Reading a nanobody interface on a sulfur carrier protein, one substitution at a time

The target is the molybdopterin synthase sulfur carrier subunit from a Clostridiales bacterium.

Target sequence: MVKTGETKVLKVSGPEGGKRLRFLTVTLSLYAGLDRHLSSPARGPLTVEVQQGLRVADVLEDLRVPREEVKVVIVNHRLTGLDHVLADGDRVAVFPTVAGG

Starting nanobody, the binder: QVQLVESGGGSVQAGGSLRLSCVASGDTFSLFVMGWFRQAPGKEREGVAALNKVTGSTYYADSVKGRFTVSLDNAKNTVYLQMNSLKPEDTALYYCAASRRPVIVYLLPGLYNYWGQGTQVTVSA

The two are predicted to dock like this:
């Protein structure tokens, strides 16, 4: 189903073979100090627009959050993983490897 | 390389309006987001408004919601910031910025690739 209020496709010049470029909006929360990897301090959930087709891992890589520091990925209140392909409106929470005592 | 040129800054009394323009030139295809940031003397640069060129989506800082409007003229690669009901607190150097990254966090300045030189906005009481 096409969302009428958010369906806007911009033709992007370049060698991509003519496919339409689409962005999705997700909410990303980086917990327990994971946000320290961002180039500027961030507080609370981030509104992130991502190209369609990206996985959680791709977003974290672009934001320079090391994959090895990630232990738990929750999407929409469900335990998920770094390989989850993002959908519009996803609420993503990412938690680090907690140094067990 | 991309060049961003701002214009439209100036001095105005509180309650007034200004419209800033930012023209992008150079290798501008694949720019996905254009936005406005501002920095007052002695303060950190803060995000004001941004627009996703692909979707038309907009985002505003809470301090400017309802007063400022960002818009895009795709044909001219120009983004505008219409600033209404200006307050002395809006006094700052305003920067245009753009990003071609596949991941966009609105108003987070470190994720923007390209920056203009800035245009001064001064709002007197």
């Amino acid at each position: 189903m096409v969302k009428t209020g958010e369906t806007k496709v911009l033709k992007v010049s370049g060698p991509e073979g003519g496919k339409r470029l689409r962005f999705l909006t997700v909410t990303l929360s980086l917990y327990a100090g994971l946000d320290r990897h961002l180039s500027s301090p961030a507080r609370g959930p981030l509104t992130v627009e991502v190209q369609q087709g990206l996985r959680v891992a791709d977003v974290l890589e672009d934001l320079r959050v090391p994959r090895e520091e990630v232990k738990v990925v929750i999407v929409n209140h469900r335990l998920t993983g770094l390989d989850h392909v993002l959908a519009d409106g996803d609420r993503v929470a990412v938690f680090p490897t907690v140094a067990g005592g | 390389q991309v060049q961003l040129v701002e214009s439209g800054g100036g001095s105005v009394q509180a309650g007034g309006s200004l419209r800033l323009s930012c023209v992008a030139s150079g290798d501008t295809f694949s720019l996905f987001v254009m936005g406005w940031f501002r920095q007052a003397p002695g303060k950190e640069r803060e995000g004001v408004a941004a627009l996703n060129k692909v979707t038309g989506s907009t985002y505003y800082a809470d301090s400017v919601k309802g007063r400022f409007t960002v818009s895009l003229d795709n044909a001219k690669n120009t983004v505008y910031l219409q600033m209404n009901s200006l307050k002395p607190e809006d006094t700052a150097l305003y920067y245009c910025a753009a990003s071609r990254r596949p991941v966009i966090v609105y108003l987070l300045p470190g994720l923007y690739n390209y920056w203009g030189q800035g245009t001064q906005v001064t709002v007197s009481a």

Every structure and every effect described here was computed from models of the interface; none was measured in an experiment. Residues are numbered sequentially along each chain.

What happens when the binder's I104, in the middle of CDR3, becomes a lysine? I104→K is predicted to be deleterious, so the template, meaning the best design so far, remains the starting nanobody. In the template, the I104 side chain lies against the target's F23 and E49, while its backbone pairs with the backbone of E49, a strand residue. With K104 the model gives no placement reliable enough to read contacts from. A likely reason is that a charged side chain is a poor replacement for a greasy one beside the aromatic F23, even with the acidic E49 close by.

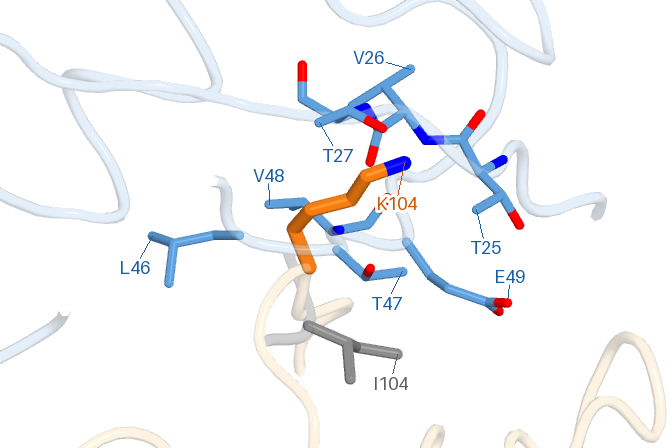
I104→K, laid onto the earlier design's pose, with the old side chain in gray, the new one in orange and target residues including F23's neighbors V48 and E49 in blue. Dashes in these pictures mark polar contacts in a single prediction; the text goes by what most predictions agree on, which may be fewer bonds.

Further along CDR3, does it matter whether position 108 holds a leucine or its isomer, isoleucine? L108→I is a better predicted binder than the template, and it is carried forward. The binder's L108 rests on the target's L38 and S40, in a loop. I108 touches the same two residues, along with S39 and L46, but only lightly. The two side chains are equally greasy and equal in size, differing only in where they branch. The contacts look weaker rather than stronger, so they do not explain the gain.

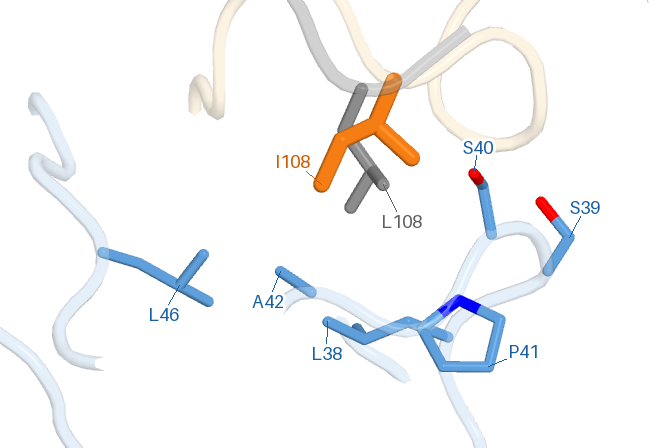
L108→I in CDR3, beside the target's L38, S39, S40 and L46.

Next door sits the binder's L107, which has no steady contact with the target. What does a histidine do there? L107→H is predicted to be strongly beneficial, and it joins the template. H107 makes only slight contact with the target's S40 and L46. Elsewhere, the binder's R101 no longer lies against D62, and V103 no longer lies against V50. The listed contacts therefore cannot account for so large a gain. One possibility is that a polar ring is more at ease than a greasy leucine in a spot that the target does not cover.

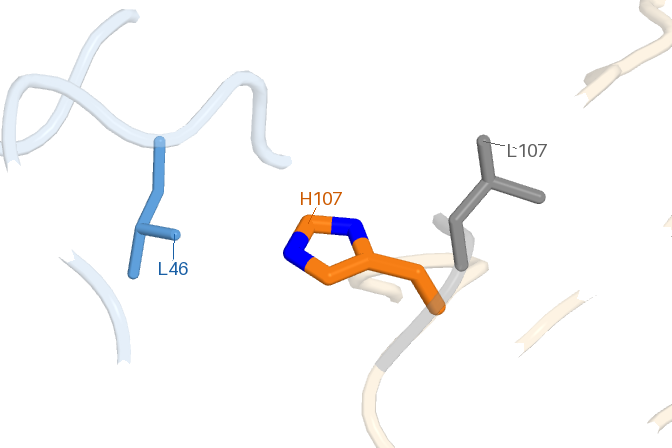
L107→H in CDR3, near the target's L46.

Now to CDR2, where the binder's T55 leans on the target's F23. What if it loses one methyl group and becomes serine? T55→S is predicted to be beneficial and is kept. S55 gives up the contact with F23 and hydrogen-bonds to the target's E49 instead, and the binder's S57 gains a hydrogen bond to E49 as well. Serine keeps threonine's hydroxyl in a smaller side chain, and the improvement may come from using that hydroxyl on a charged residue, which generally welcomes polar partners.

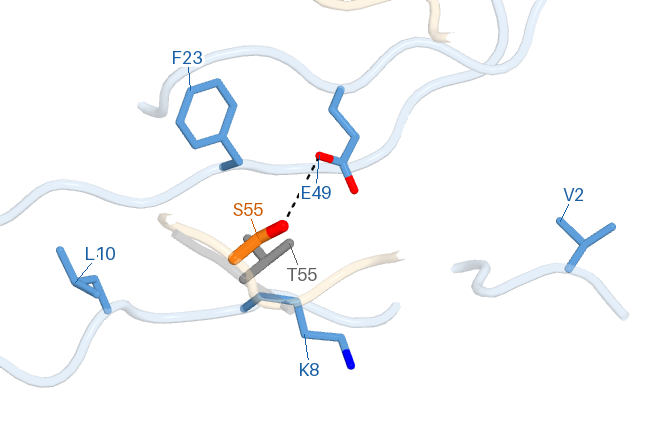
T55→S in CDR2, with the target's F23 and E49.

Lysine has been tried at position 104, but what about a side chain that stays uncharged, such as methionine? I104→M is predicted to be deleterious, and the template keeps isoleucine. The backbone pairing with the target's E49 survives, but the side chain's contact with F23 disappears. The binder also shifts on the target, and its V103 picks up a contact with V50 that does not make up the difference. Methionine is greasy but long and flexible, so it may fill the space by F23 less well than the compact isoleucine.

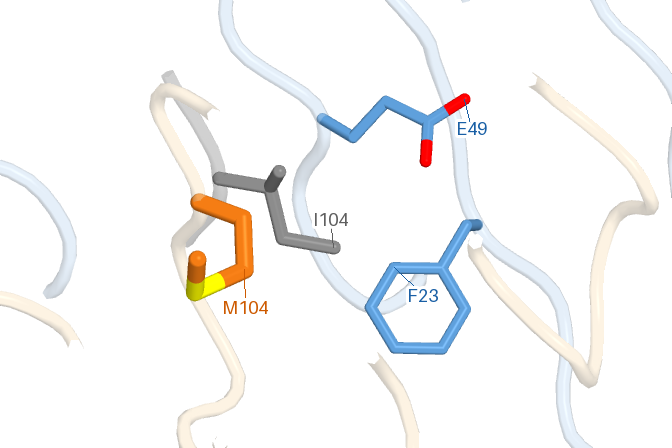
I104→M in CDR3, with the target's F23 and E49.

Can the binder's P109, which only grazes the target's S39 and S40, be exchanged for a glutamate? P109→E is predicted to be neutral, and the template is unchanged. E109 still grazes S39 and no longer reaches S40. Neither side chain does much at the interface, which is probably why even a change from a rigid, uncharged residue to an acidic one makes so little difference.

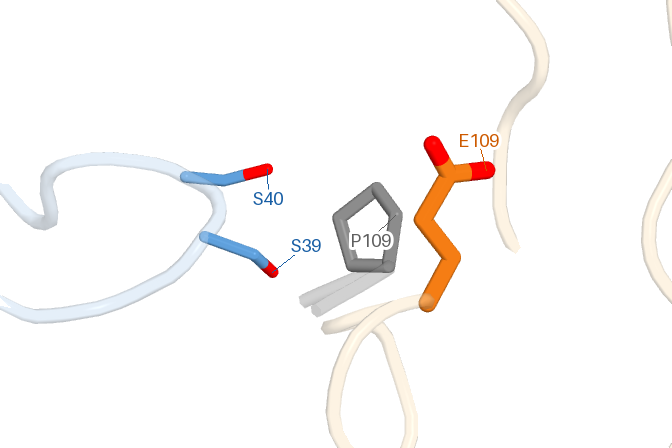
P109→E in CDR3, beside the target's S39 and S40.

One residue on, the binder's G110 has no side chain to offer, and its backbone hydrogen-bonds to the target's S39. Would an aspartate make more of the same neighbor? G110→D comes out level with the template and is not adopted. The D110 side chain hydrogen-bonds both to S39's side chain and to its backbone, and lies against it too, while the glycine's own backbone bond is no longer seen. At the same time, the binder's P102 loses its contact with the target's D62. The new polar contacts may simply be paid for by what is lost.

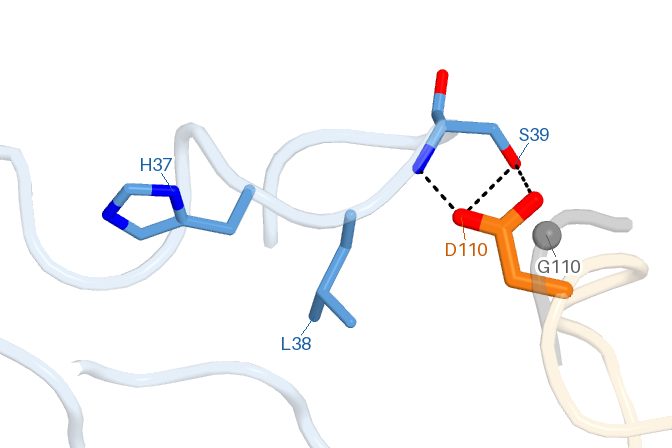
G110→D in CDR3, with the target's L38 and S39.

Back in CDR2, the binder's G56 makes no steady contact with the target. Can a large aromatic residue reach out and find one? G56→Y is predicted to be neutral, and the glycine stays. Y56 only brushes the target's K11, and again P102 loses its contact with D62. A big side chain gains little when there is so little surface within its reach, which may be all there is to this result.

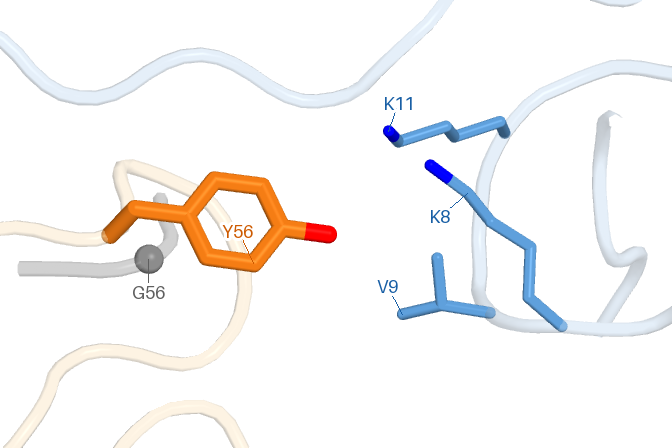
G56→Y in CDR2, near the target's K8, V9 and K11.

What follows when three CDR3 positions change together: P102→G + Y106→F + G110→S? The trio is a better predicted binder than the template, and all three substitutions are carried forward. Before, the binder's P102 lay against the target's Q51, L54 and D62, and Y106 hydrogen-bonded to E49. G102 keeps only its backbone pairing with Q51, and F106 has no steady contact. S110 keeps the backbone bond to S39, adds a side-chain bond to the same residue and rests on R64. The binder also shifts: its N52 and Y59 now lie against E49, and Y59 hydrogen-bonds to it, while R101 loses a hydrogen bond to the backbone of D62 but also moves away from the like-charged R64. V103 loses its contact with L63. The new polar contacts with E49 and S39 plausibly help, but the trial cannot say which substitution deserves the credit.

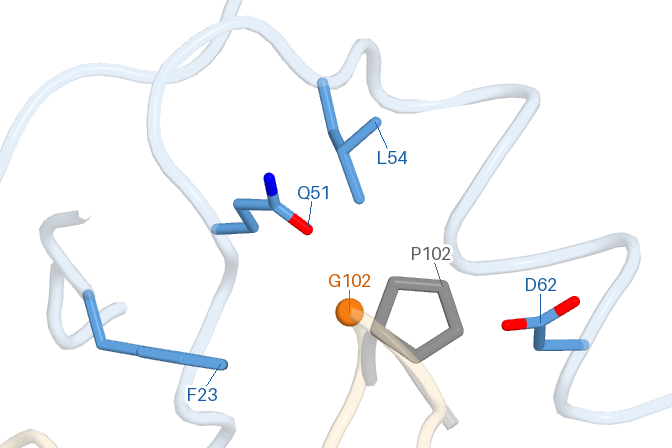
P102→G in CDR3, with the target's F23, Q51, L54 and D62.

The binder's V103 lies against the target's V59 and D62, on a helix. Would a larger greasy residue, leucine, do better? V103→L is predicted to be strongly deleterious, and valine stays. This is a result to puzzle over, because L103 makes more contacts: it touches V48 and V50 as well as V59 and D62, and the binder's V105 gains L46. Contact alone is evidently no guarantee of a better prediction. Perhaps the shape is wrong, since valine branches right beside the backbone and leucine branches one carbon further out.

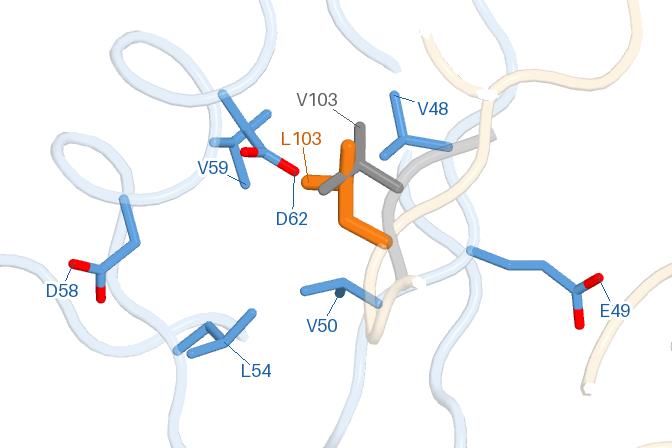
V103→L in CDR3, among the target's V48, V50, V59 and D62.

Position 102 is now a glycine, paired through its backbone with the target's Q51. Is there something to win by putting a methionine there? G102→M is a poorer predicted binder, and the glycine remains. M102 keeps the backbone pairing and lies against Q51 and L54, and V105 reaches L46, but the binder's S57 loses its hydrogen bond to E49. The added greasy contact does not pay for itself; a long side chain may be an awkward fit where the template has none.

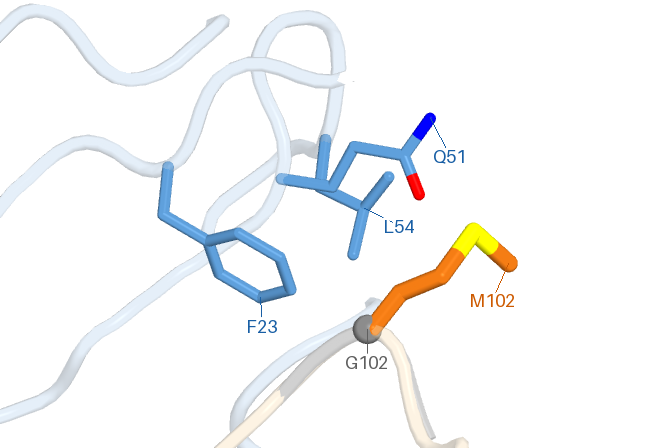
G102→M in CDR3, with the target's F23, Q51 and L54.

How does a change spread over two loops fare: F32→Y in CDR1, with G102→Y + I104→L in CDR3? Together they are predicted to be deleterious, and none is adopted. Y32 still lies against the target's L21 and F23, just as F32 does. Y102 keeps the backbone pairing with Q51 and adds side-chain contact with it. L104 keeps its backbone pairing with E49 but loses the contact with F23. That loss is a plausible contributor, though the three substitutions cannot be separated here.

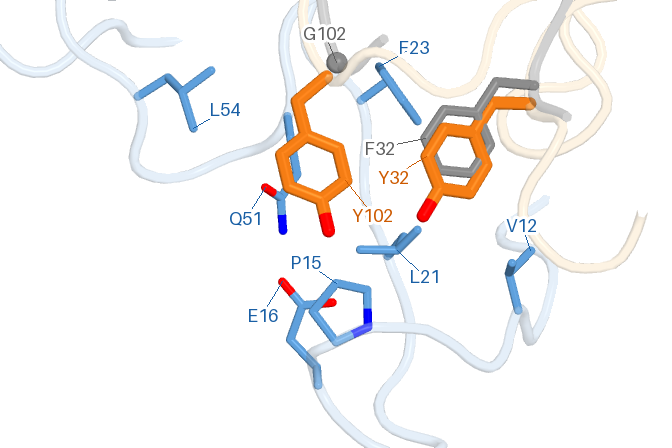
F32→Y and G102→Y, with the target's L21, F23, Q51 and L54.

Near the end of CDR3, the binder's L111 rests on the target's D62 and L63. Could a tyrosine, greasy in part and able to hydrogen-bond, serve as well? L111→Y is predicted to be strongly deleterious, and leucine stays. The model offers no dependable placement for Y111, so its contacts cannot be read. Tyrosine is much bulkier than leucine, and the space may not admit it.

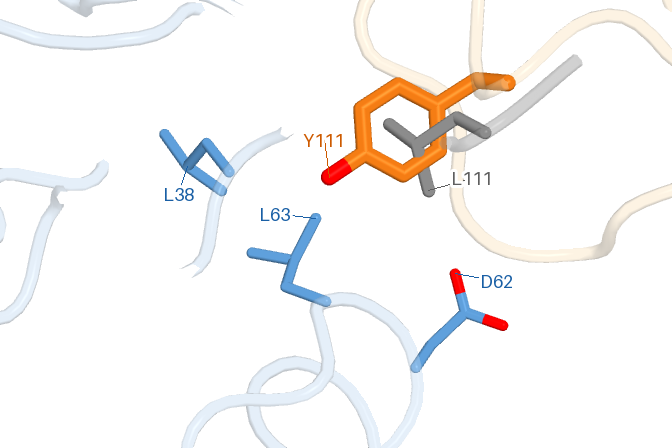
L111→Y in CDR3, beside the target's L38, D62 and L63.

With the acidic D62 so close, might a lysine at the same position find a partner of opposite charge? L111→K is also a far poorer predicted binder, and the template stands. Once more there is no trustworthy placement from which to read contacts. Whatever attraction D62 might offer, it does not rescue the design, perhaps because a charged chain cannot replace leucine's greasy contact with L63.

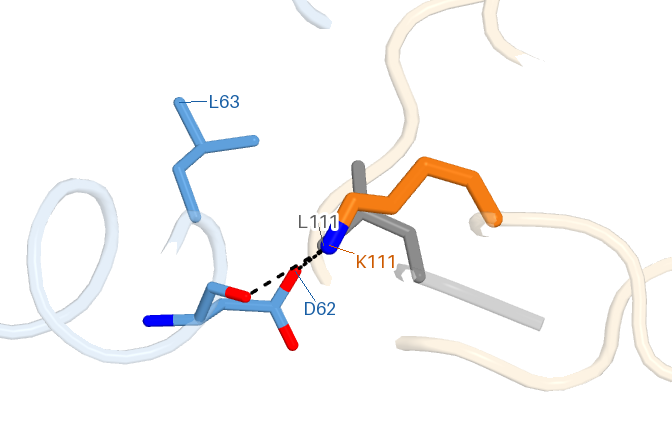
L111→K in CDR3, with the target's D62 and L63.

What if the polar residues facing the target's E49 turn greasy while a greasy neighbor turns polar: N52→L + S55→F in CDR2, with I104→H in CDR3? The combination is predicted to be strongly deleterious, and nothing is carried forward. In the template, N52 and S55 both hydrogen-bond to E49, and I104 lies against F23. The model places none of the three new side chains reliably. Neither leucine nor phenylalanine has a side chain that can hydrogen-bond to E49, which may be part of the cause, but the shares of blame remain unknown.

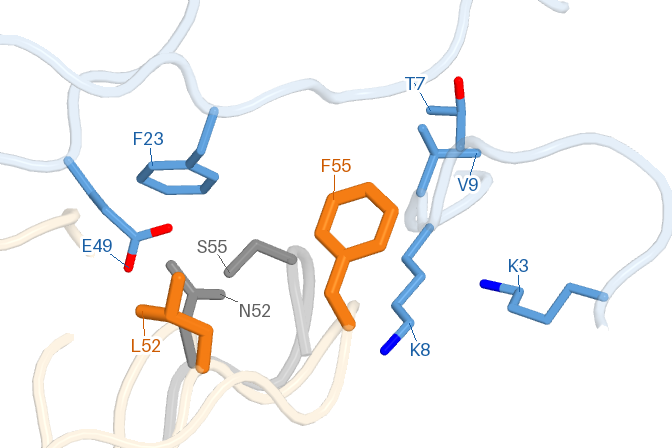
N52→L and S55→F in CDR2, laid onto the earlier design's pose, with the target's K8, F23 and E49.

Leucine has been tried at position 103; does isoleucine, with the same number of carbons, behave the same way? V103→I is predicted to be neutral, and valine is retained. I103 lies against the target's L54, D58, V59 and D62, and V105 gains L46, while S57 loses its hydrogen bond to E49. Isoleucine shares valine's branch next to the backbone, which may be why it is tolerated where leucine is not.

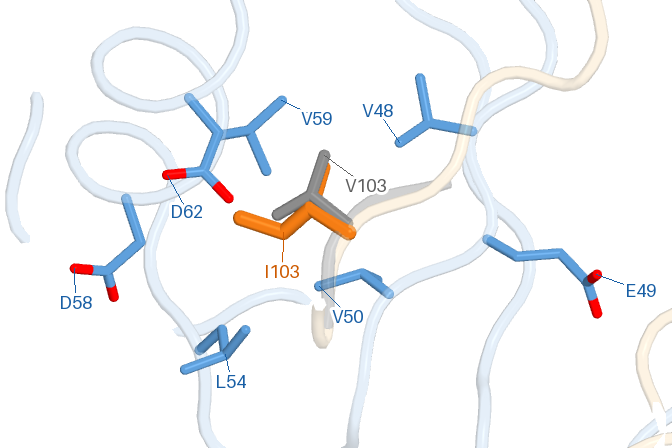
V103→I in CDR3, among the target's L54, D58, V59 and D62.

And what of a negative charge at position 111? L111→E is predicted to be deleterious, and leucine is kept. E111 sits close to the target's D62, which carries the same charge, and repulsion is a natural suspect. The binder shifts as well: N52 and Y59 lose their contacts with E49, and R101 comes near the like-charged R64. New contacts from V105 to L63 and from F106 to E49 do not compensate.

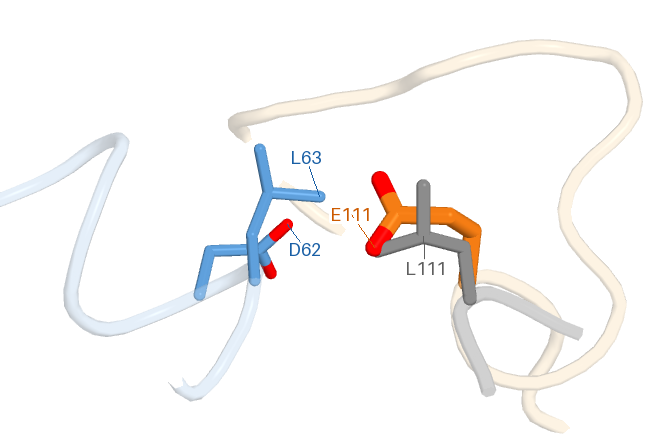
L111→E in CDR3, with the target's D62 and L63.

The best design is therefore the template as it stood after the triple substitution. It carries T55→S, P102→G, Y106→F, L107→H, L108→I and G110→S, and is a far better predicted binder than the starting nanobody.

Final nanobody: QVQLVESGGGSVQAGGSLRLSCVASGDTFSLFVMGWFRQAPGKEREGVAALNKVSGSTYYADSVKGRFTVSLDNAKNTVYLQMNSLKPEDTALYYCAASRRGVIVFHIPSLYNYWGQGTQVTVSA

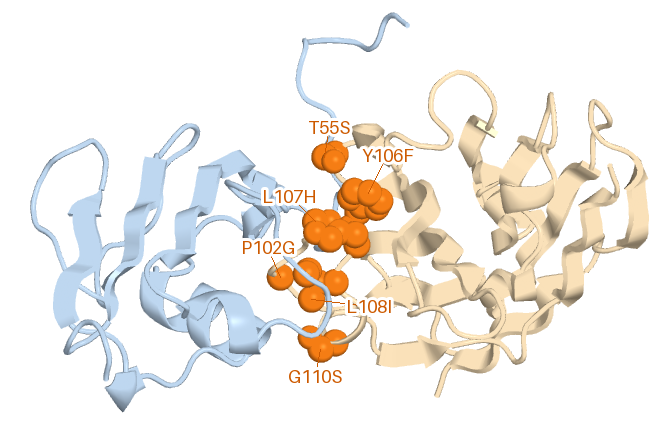
The whole final complex, with the target in pale blue, the binder in pale orange and the side chains that differ from the start as orange spheres.

What, then, does this target want from a binder? The predictions favor a compact, greasy residue at 104, where isoleucine meets the target's F23 and pairs with the E49 backbone. Lysine and methionine each do worse there, and leucine and histidine appear only in combinations that fail. They favor leucine at 111, against D62 and L63, over tyrosine, lysine or glutamate. At 103, they favor a side chain branched beside the backbone: valine and isoleucine rank alike, and leucine falls far behind.

E49 calls for small polar partners. Serine at 55 is favored over threonine, and N52, S57 and Y59 also bond to E49 in the final model, though none of these three was tested alone. At 102, glycine is favored over methionine, and tyrosine there belongs to a losing combination; whether glycine itself improves on proline is unresolved. Serine at 110 bonds to S39 and came in with a winning trio, so its own share is uncertain, while aspartate there was merely neutral. Histidine at 107 and isoleucine at 108 are favored for reasons the contacts do not reveal.

The binder's R101, in a salt bridge with D62, and V54, on L21 and F23, were never varied, so their importance is only suggested by the model. Positions 56 and 109 looked indifferent to the one change tried at each. What to avoid is charge at 104 or 111, and the assumption that more contact means a better binder: leucine at 103 and methionine at 102 both added contacts and both were predicted to be worse.